Tuning a minibinder against a TfoX/Sxy family protein

The surface that the binder covers on its target, a TfoX/Sxy family DNA transformation protein from Alphaproteobacteria, is built from several helices and neighbouring loops. It combines hydrophobic side chains with a glutamate-bearing helix and a proline-rich loop near the N-terminus.

Target sequence: MSSVDPMPLGAHLNPDDPVDSVRYLGPKSKRELNELNIMTVADLVNYGVIDAFLAVKAAGHPVTLNFLWAMFAGLMDLDFHKIPKEFKDAVKSELKSDGKVDNPSTD

The starting design is a 91-residue minibinder: MESISKEKIIELLKELRSIVKELSEKNKSNSFIYKQLIEFLDKEREKLENGEIEPEEIKTIVRMFAYSFYPKGRKRLLKILASIMKILEEQ

Backbone model:
């Protein structure tokens, strides 16, 4: 029984691993995702990274777009700078037009 | 032969676009995000057609779409993405 999708995870990730097993995600990210019942790598994949980011932000947590890129890069086990700029630009433009306040520089 | 593989990828990207459009219609609260990503797909497909990007660059884009959203048509989406990845790996 292969219920696992053919989409490749990073080489060291398993669907049942805790969500903070994802590269670039740490204890803060784990707590915020766990509040949404996103406990495992599989939970995050099934939820959708963009949807998870928006939900964590809507819950009132101080998150930046770096959290979003961390989830993409971590699931794919990809160097952070390898995320396509044009994809980031498309997502940034939509998030800015959402009527949100200016993002504080929290890096 | 490379031209045929490129044409197959282009057709699969059009199918991906159609699925994203269906998701946009189901999830109206996020419809603007889907619209921006559809425009992005159109531009990347055009770049591939014009030789401005290599087929290998599509691999990362395909993987990012797979992780982006709660998929209504998860099986269809993943089948398309797996097909693209298989073509890319056979080159």
């Amino acid at each position: 029984m292969s219920s696992v999708d053919p989409m490749p995870l990073g080489a060291h990730l398993n669907p049942d691993d805790p969500v903070d097993s994802v590269r670039y995600l740490g204890p803060k990210s784990k707590r915020e995702l766990n509040e949404l019942n996103i406990m495992t790598v599989a939970d995050l994949v099934n939820y959708g990274v963009i949807d998870a980011f928006l939900a964590v932000k809507a819950a009132g947590h101080p998150v930046t777009l770096n959290f979003l890129w961390a989830m993409f890069a971590g699931l794919m086990d990809l160097d952070f700078h390898k995320i396509p700029k044009e994809f980031k630009d498309a997502v940034k433009s939509e998030l800015k037009s959402d009527g949100k306040v200016d993002n504080p520089s929290t890096d | 032969m490379e031209s045929i593989s490129k044409e197959k990828i282009i057709e699969l990207l059009k199918e991906l676009r159609s699925i994203v459009k269906e998701l946009s219609e189901k999830n109206k609260s996020n419809s603007f995000i889907y619209k921006q990503l559809i425009e992005f797909l159109d531009k990347e497909r055009e770049k591939l057609e014009n030789g401005e990007i290599e087929p290998e660059e599509i691999k990362t884009i395909v993987r990012m779409f797979a992780y982006s959203f709660y998929p209504k048509g998860r099986k269809r989406l993943l089948k398309i993405l797996a097909s693209i990845m298989k073509i890319l790996e056979e080159q």

Every structure and outcome here reflects a computational model's view of the interface, not a laboratory measurement. Each step mutates the best design so far, called the reference, and is compared with it. Mutations are always in the binder.

Step 1 makes N30F+K59Y+Y67F, with a predicted annotation of strongly affinity-reducing. In the reference, Y67 on binder helix 3 lies against target M7, V45, F72, L75 and M76 and hydrogen-bonds to the backbone of target P8. Phenylalanine keeps the ring but lacks the hydroxyl. Binder loop residue N30 only grazes the target, and K59 on helix 3 has no lasting contact. The variant cannot be placed reliably, so the loss cannot be traced to one mutation.

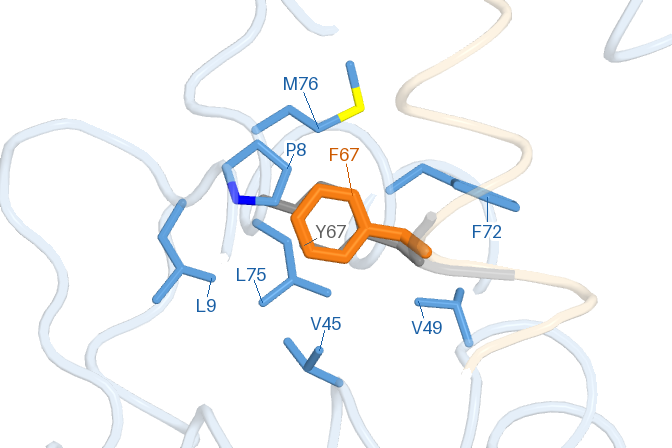
Y67F among target residues including P8, V45, F72 and M76, with the old side chain gray, the new one orange and target residues blue. In every panel, a dashed line is a polar contact in that particular model; the text follows the consensus of the predictions, so the two can differ.

In step 2, Y67F+S68H+P71V leaves the binder's predicted hold on the target far looser than the reference's. Binder S68, on helix 3, forms main-chain hydrogen bonds with target V49 and I50, while binder P71, in the following loop, brushes target N46. Where backbones approach so closely, a histidine ring may lack room, although no dependable model of the complex confirms this.

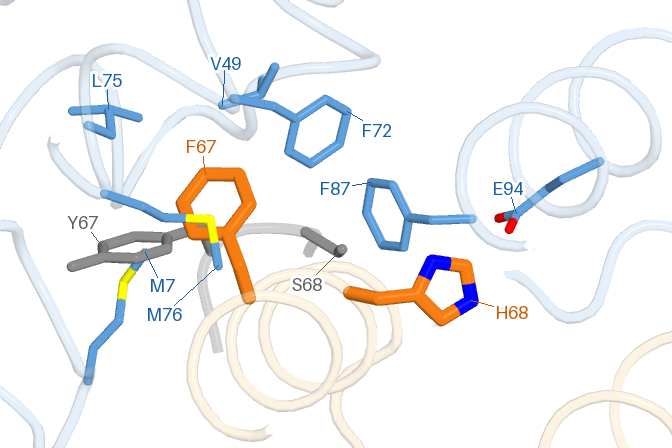
Y67F and S68H with target residues including M7, V49, F72 and F87.

In step 3, the modelled interaction between the target and the F65L+S68N variant suffers greatly. F65, on binder helix 3, rests against target F87. Leucine gives up that aromatic pairing, and asparagine puts a larger polar group beside target I50. Either could contribute, and the variant's bound position is uncertain.

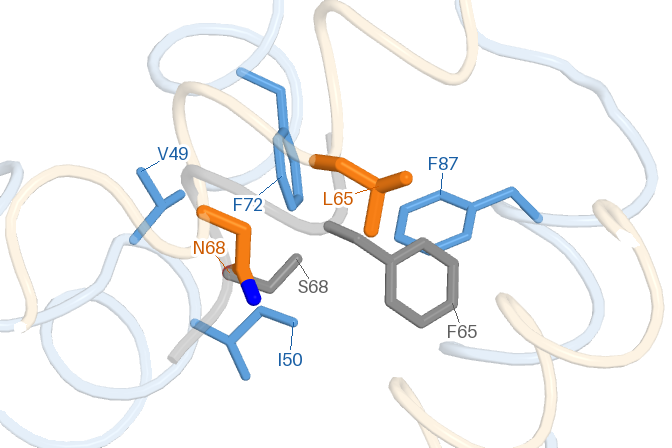
S68N and F65L with target V49, I50, F72 and F87.

In step 4, the Q36V+F69K variant shows much poorer predicted binding. Q36 on binder helix 2 lightly touches target A90, S93 and E94, and binder loop residue F69 skims target Y47, G48 and D51. These marginal contacts do not explain so large a loss, and the variant has no reliable placement.

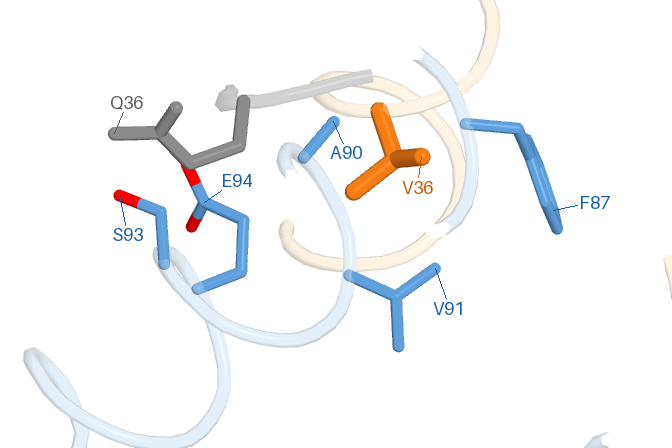
Q36V with target F87, A90, V91, S93 and E94.

According to the structural model, M64F+Y67K in step 5 sharply decreases binding. M64, on binder helix 3, nestles among target F72, M76, I83, P84 and F87. Phenylalanine adds rigid bulk there, while lysine at binder position 67 swaps a ring for a charge in nonpolar surroundings. Both are plausible liabilities, but the complex is too uncertain to show either at work.

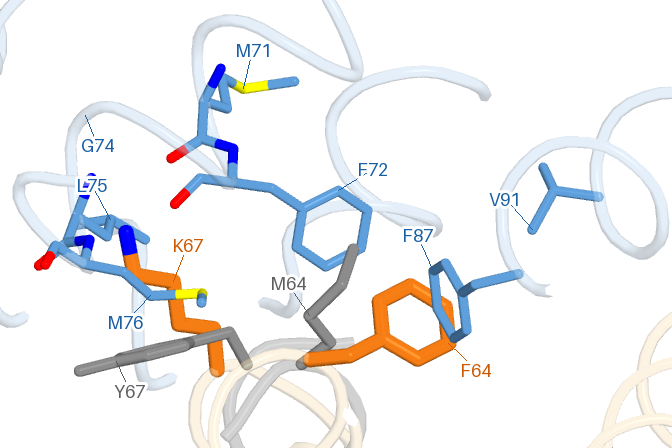
Y67K and M64F, laid onto the reference pose, with target residues including F72, L75, M76 and F87.

Once I33N+F69Q is made in step 6, the predicted interaction is undermined. I33, on binder helix 2, leans on target L54 and E94, whereas binder F69 is peripheral. Both become polar amides, so lost hydrophobic surface is a possible cause, though the new contacts cannot be established.

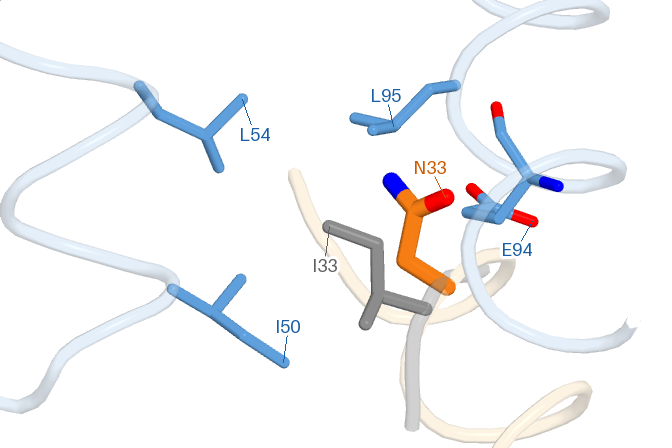
I33N, laid onto the reference pose, with target I50, L54, E94 and L95.

For F40I+R74M in step 7, the computed annotation is affinity-reducing. F40, on binder helix 2, covers target E86 and F87, and binder loop residue R74 just reaches target D5 and N46. The shorter, branched isoleucine may cover less than the ring does, but the model settles on no clear arrangement. The starting design is still the reference.

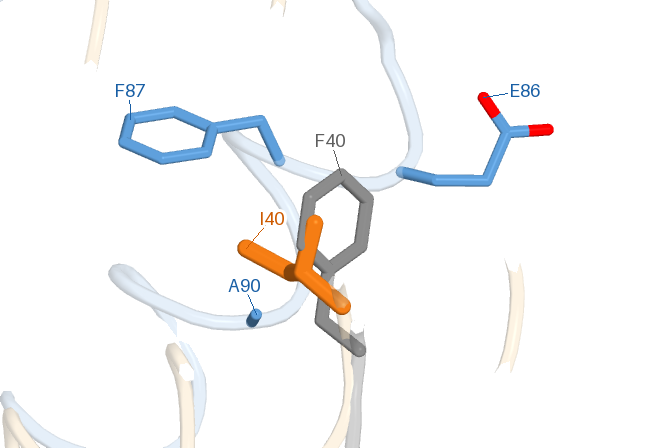
F40I, laid onto the reference pose, with target E86, F87 and A90.

In step 8, M64L+P71V leaves the predicted hold on the target far tighter. Binder L64 keeps methionine's contacts with target F72, M76, P84 and F87, losing I83, and binder V71 only grazes target V45 and N46. The whole binder shifts: its N30 and S31 gain backbone hydrogen bonds to target E94, and its E44 no longer sits near the like charge of target E86, although the salt bridge from binder K47 to E86 also goes. Leucine, hydrophobic but less flexible than methionine, may suit the patch, and removing proline may let the loop adjust. Neither is tested alone, and the pair enters the reference.

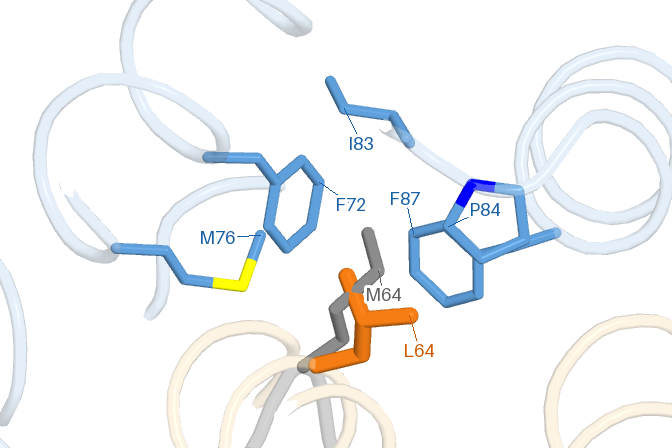
M64L with target F72, M76, I83, P84 and F87.

In step 9, the predicted interaction with the I33A+S68A+V71I variant suffers heavily. In the shifted reference, binder I33 contacts target V91 and E94, binder S68 meets target F72, and binder V71 remains marginal. Alanine removes most of the side chain at 33 and the hydroxyl at 68. The variant cannot be positioned with confidence, but lost packing at 33 would agree with step 6.

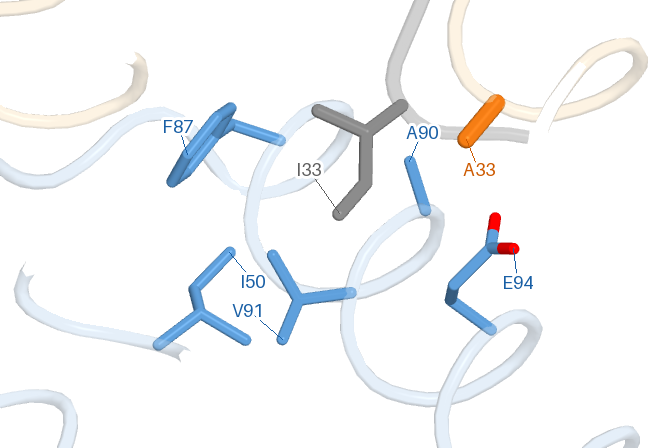
I33A, laid onto the reference pose, with target I50, F87, A90, V91 and E94.

In step 10, the Y67F+F69L variant shows far poorer computed binding. Binder Y67 still hydrogen-bonds to the backbone of target P8, and binder F69 makes only glancing contact with target V45, G48 and I50. No trustworthy complex emerges to separate the two mutations. Lysine, glutamine and leucine at 69 have each accompanied a loss, so that ring may have a role, perhaps in shaping its loop, that target contacts do not reveal.

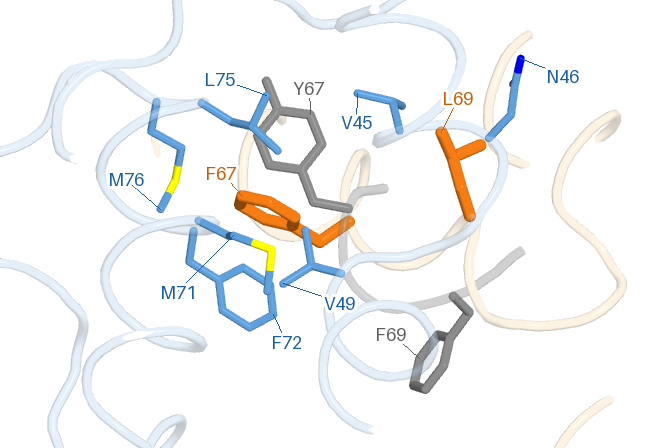
Y67F and F69L, laid onto the reference pose, with target residues including V45, V49, F72 and L75.

According to the model, Y70S+A82Y in step 11 increases binding. Binder loop residue Y70 only skims target N46, Y47 and G48, whereas S70 makes backbone hydrogen bonds with target Y47 and D51. On binder helix 4, A82 contacts target P6, and the larger Y82 reaches M7 as well. A small residue may let the loop draw closer, while a ring may better cover the target's N-terminal loop. Both mutations are carried forward.

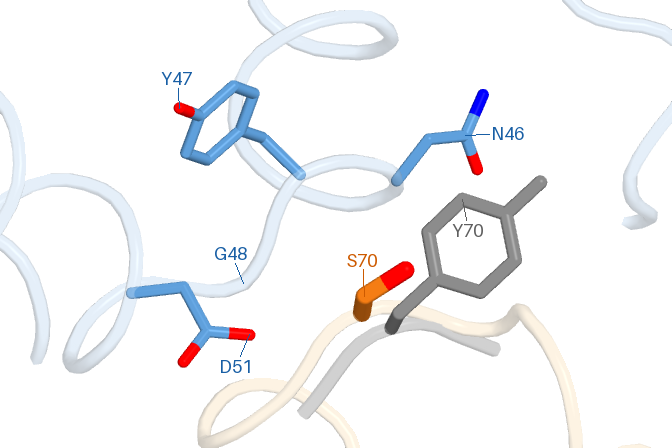
Y70S with target N46, Y47, G48 and D51.

Once F32S+T60Q is made in step 12, the modelled interaction is severely undermined. F32, on binder helix 2, lies along target S93, E94 and S97, but serine makes only a hydrogen bond to E94. On binder helix 3, T60 fits against target M76 and P84, while the longer glutamine meets target L78 instead. Binder N30 and S31 also lose their backbone bonds to target E94. Either mutation could be disturbing the fit, and the reference stands.

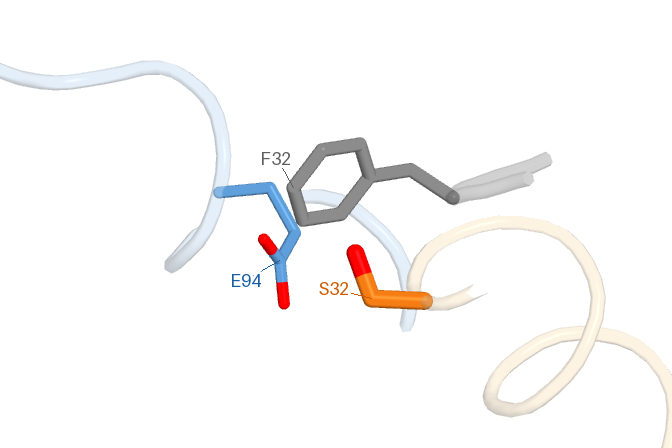
F32S with target E94, the old binder laid onto the new pose.

Step 13 makes S31Y+L64F+Y82N, and the predicted annotation is strongly affinity-reducing. On binder helix 2, Y31 loses serine's backbone bond to target E94. Binder N82 retains only a faint contact with target M7. Binder F64 touches all of leucine's partners plus target I83, but binder E44 again approaches target E86. Weaker contacts on both flanks and renewed repulsion may account for the loss, and the variant is set aside.

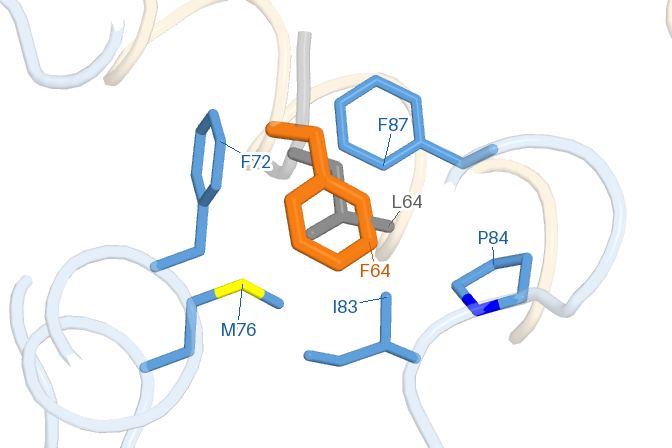
L64F with target F72, M76, I83, P84 and F87.

In step 14, S24L+F32S+Y67F leaves the predicted hold tighter than the reference's. Position 24, on binder helix 1, has no steady contact before or after. Binder S32 gives up the ring's broader coverage but bonds to target E94 through both side chain and backbone. Binder F67 loses the hydrogen bond to target P8, yet lies against target P8, L9, V45, F72, L75 and M76 and keeps its main-chain bond with target V49. All three mutations enter the reference. Y67F and F32S are thus tolerated in this setting, and their earlier losses may reflect the accompanying mutations or a different background.

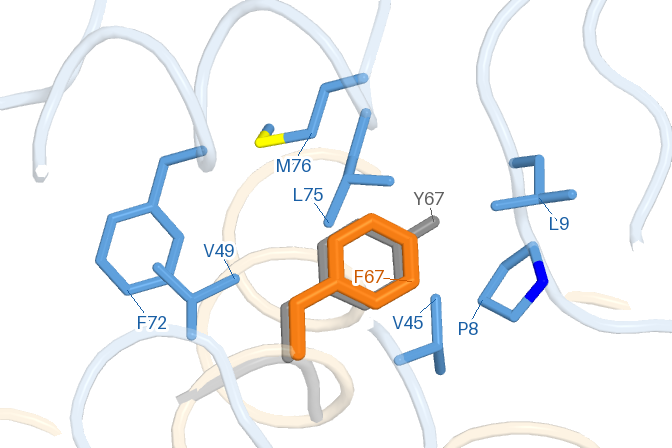
Y67F with target P8, L9, V45, V49, F72, L75 and M76.

In step 15, the computed interaction between the target and the I4E+N30F+K43E variant benefits. Binder F30 keeps asparagine's backbone bond to target E94 and adds nonpolar contact with target I50. Binder I33 gains target I50 and A90, though some contacts lapse, including the bond between binder S68 and target V49. Binder positions 4 and 43, on helices 1 and 2, have no steady target contact in either form. The new ring is a plausible but unisolated contributor, and this variant becomes the reference.

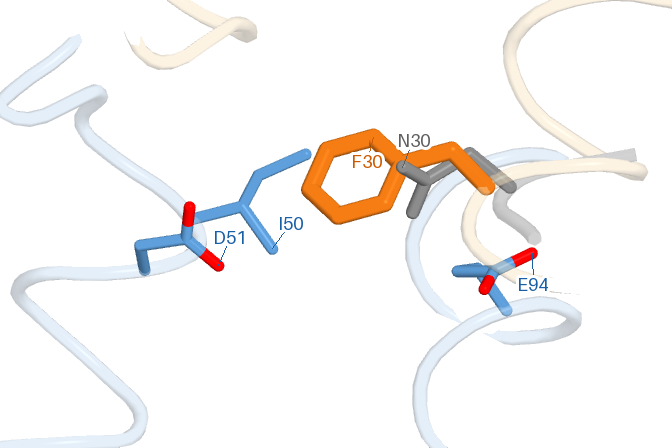
N30F with target I50, D51 and E94.

In step 16, the I33V+F65Y variant shows much poorer predicted binding. One carbon smaller than isoleucine, binder V33 keeps target A90 and V91 but loses I50 and E94. Binder Y65 loses phenylalanine's contact with target F87, perhaps because its hydroxyl is hard to accommodate. New contacts from binder F30 evidently do not compensate, and the reference is kept.

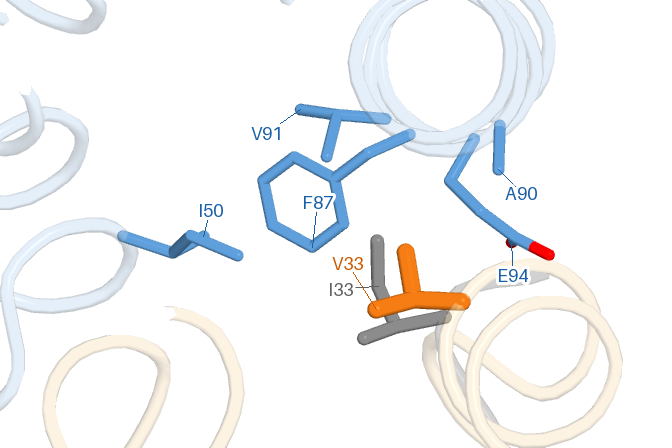
I33V with target I50, F87, A90, V91 and E94.

The best design overall comes from step 15 and carries I4E+S24L+N30F+F32S+K43E+M64L+Y67F+Y70S+P71V+A82Y. Its interface is confidently modelled, and it is predicted to bind far better than the start.

Final sequence: MESESKEKIIELLKELRSIVKELLEKNKSFSSIYKQLIEFLDEEREKLENGEIEPEEIKTIVRLFAFSFSVKGRKRLLKILYSIMKILEEQ

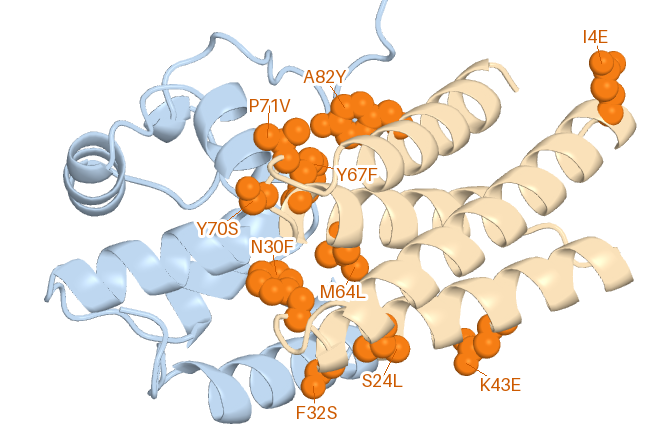
The whole final complex, with the target pale blue, the binder pale orange and side chains that differ from the start as orange spheres.

The predictions favor a hydrophobic centre on binder helix 3: leucine at 64 against target F72, M76, P84 and F87, phenylalanine at 65 against target F87, and an aromatic ring at 67, with or without a hydroxyl, against target V45, F72, L75 and M76. On one flank they favor backbone hydrogen bonds from binder positions 30 to 32 to target E94, with binder F30 and I33 covering target I50. On the other they favor a large ring at binder position 82 over the target's N-terminal loop. In the binder loop after helix 3, serine at 70 and valine at 71 accompany gains.

Because the mutations come in groups, the warnings are provisional. The predictions disfavor binders with phenylalanine at 64, lysine at 67, glutamine at 60, a smaller or polar residue at 33, or an acidic side chain close to target E86, and every tested replacement of binder Q36, F40, F65, S68 or F69 accompanies a loss.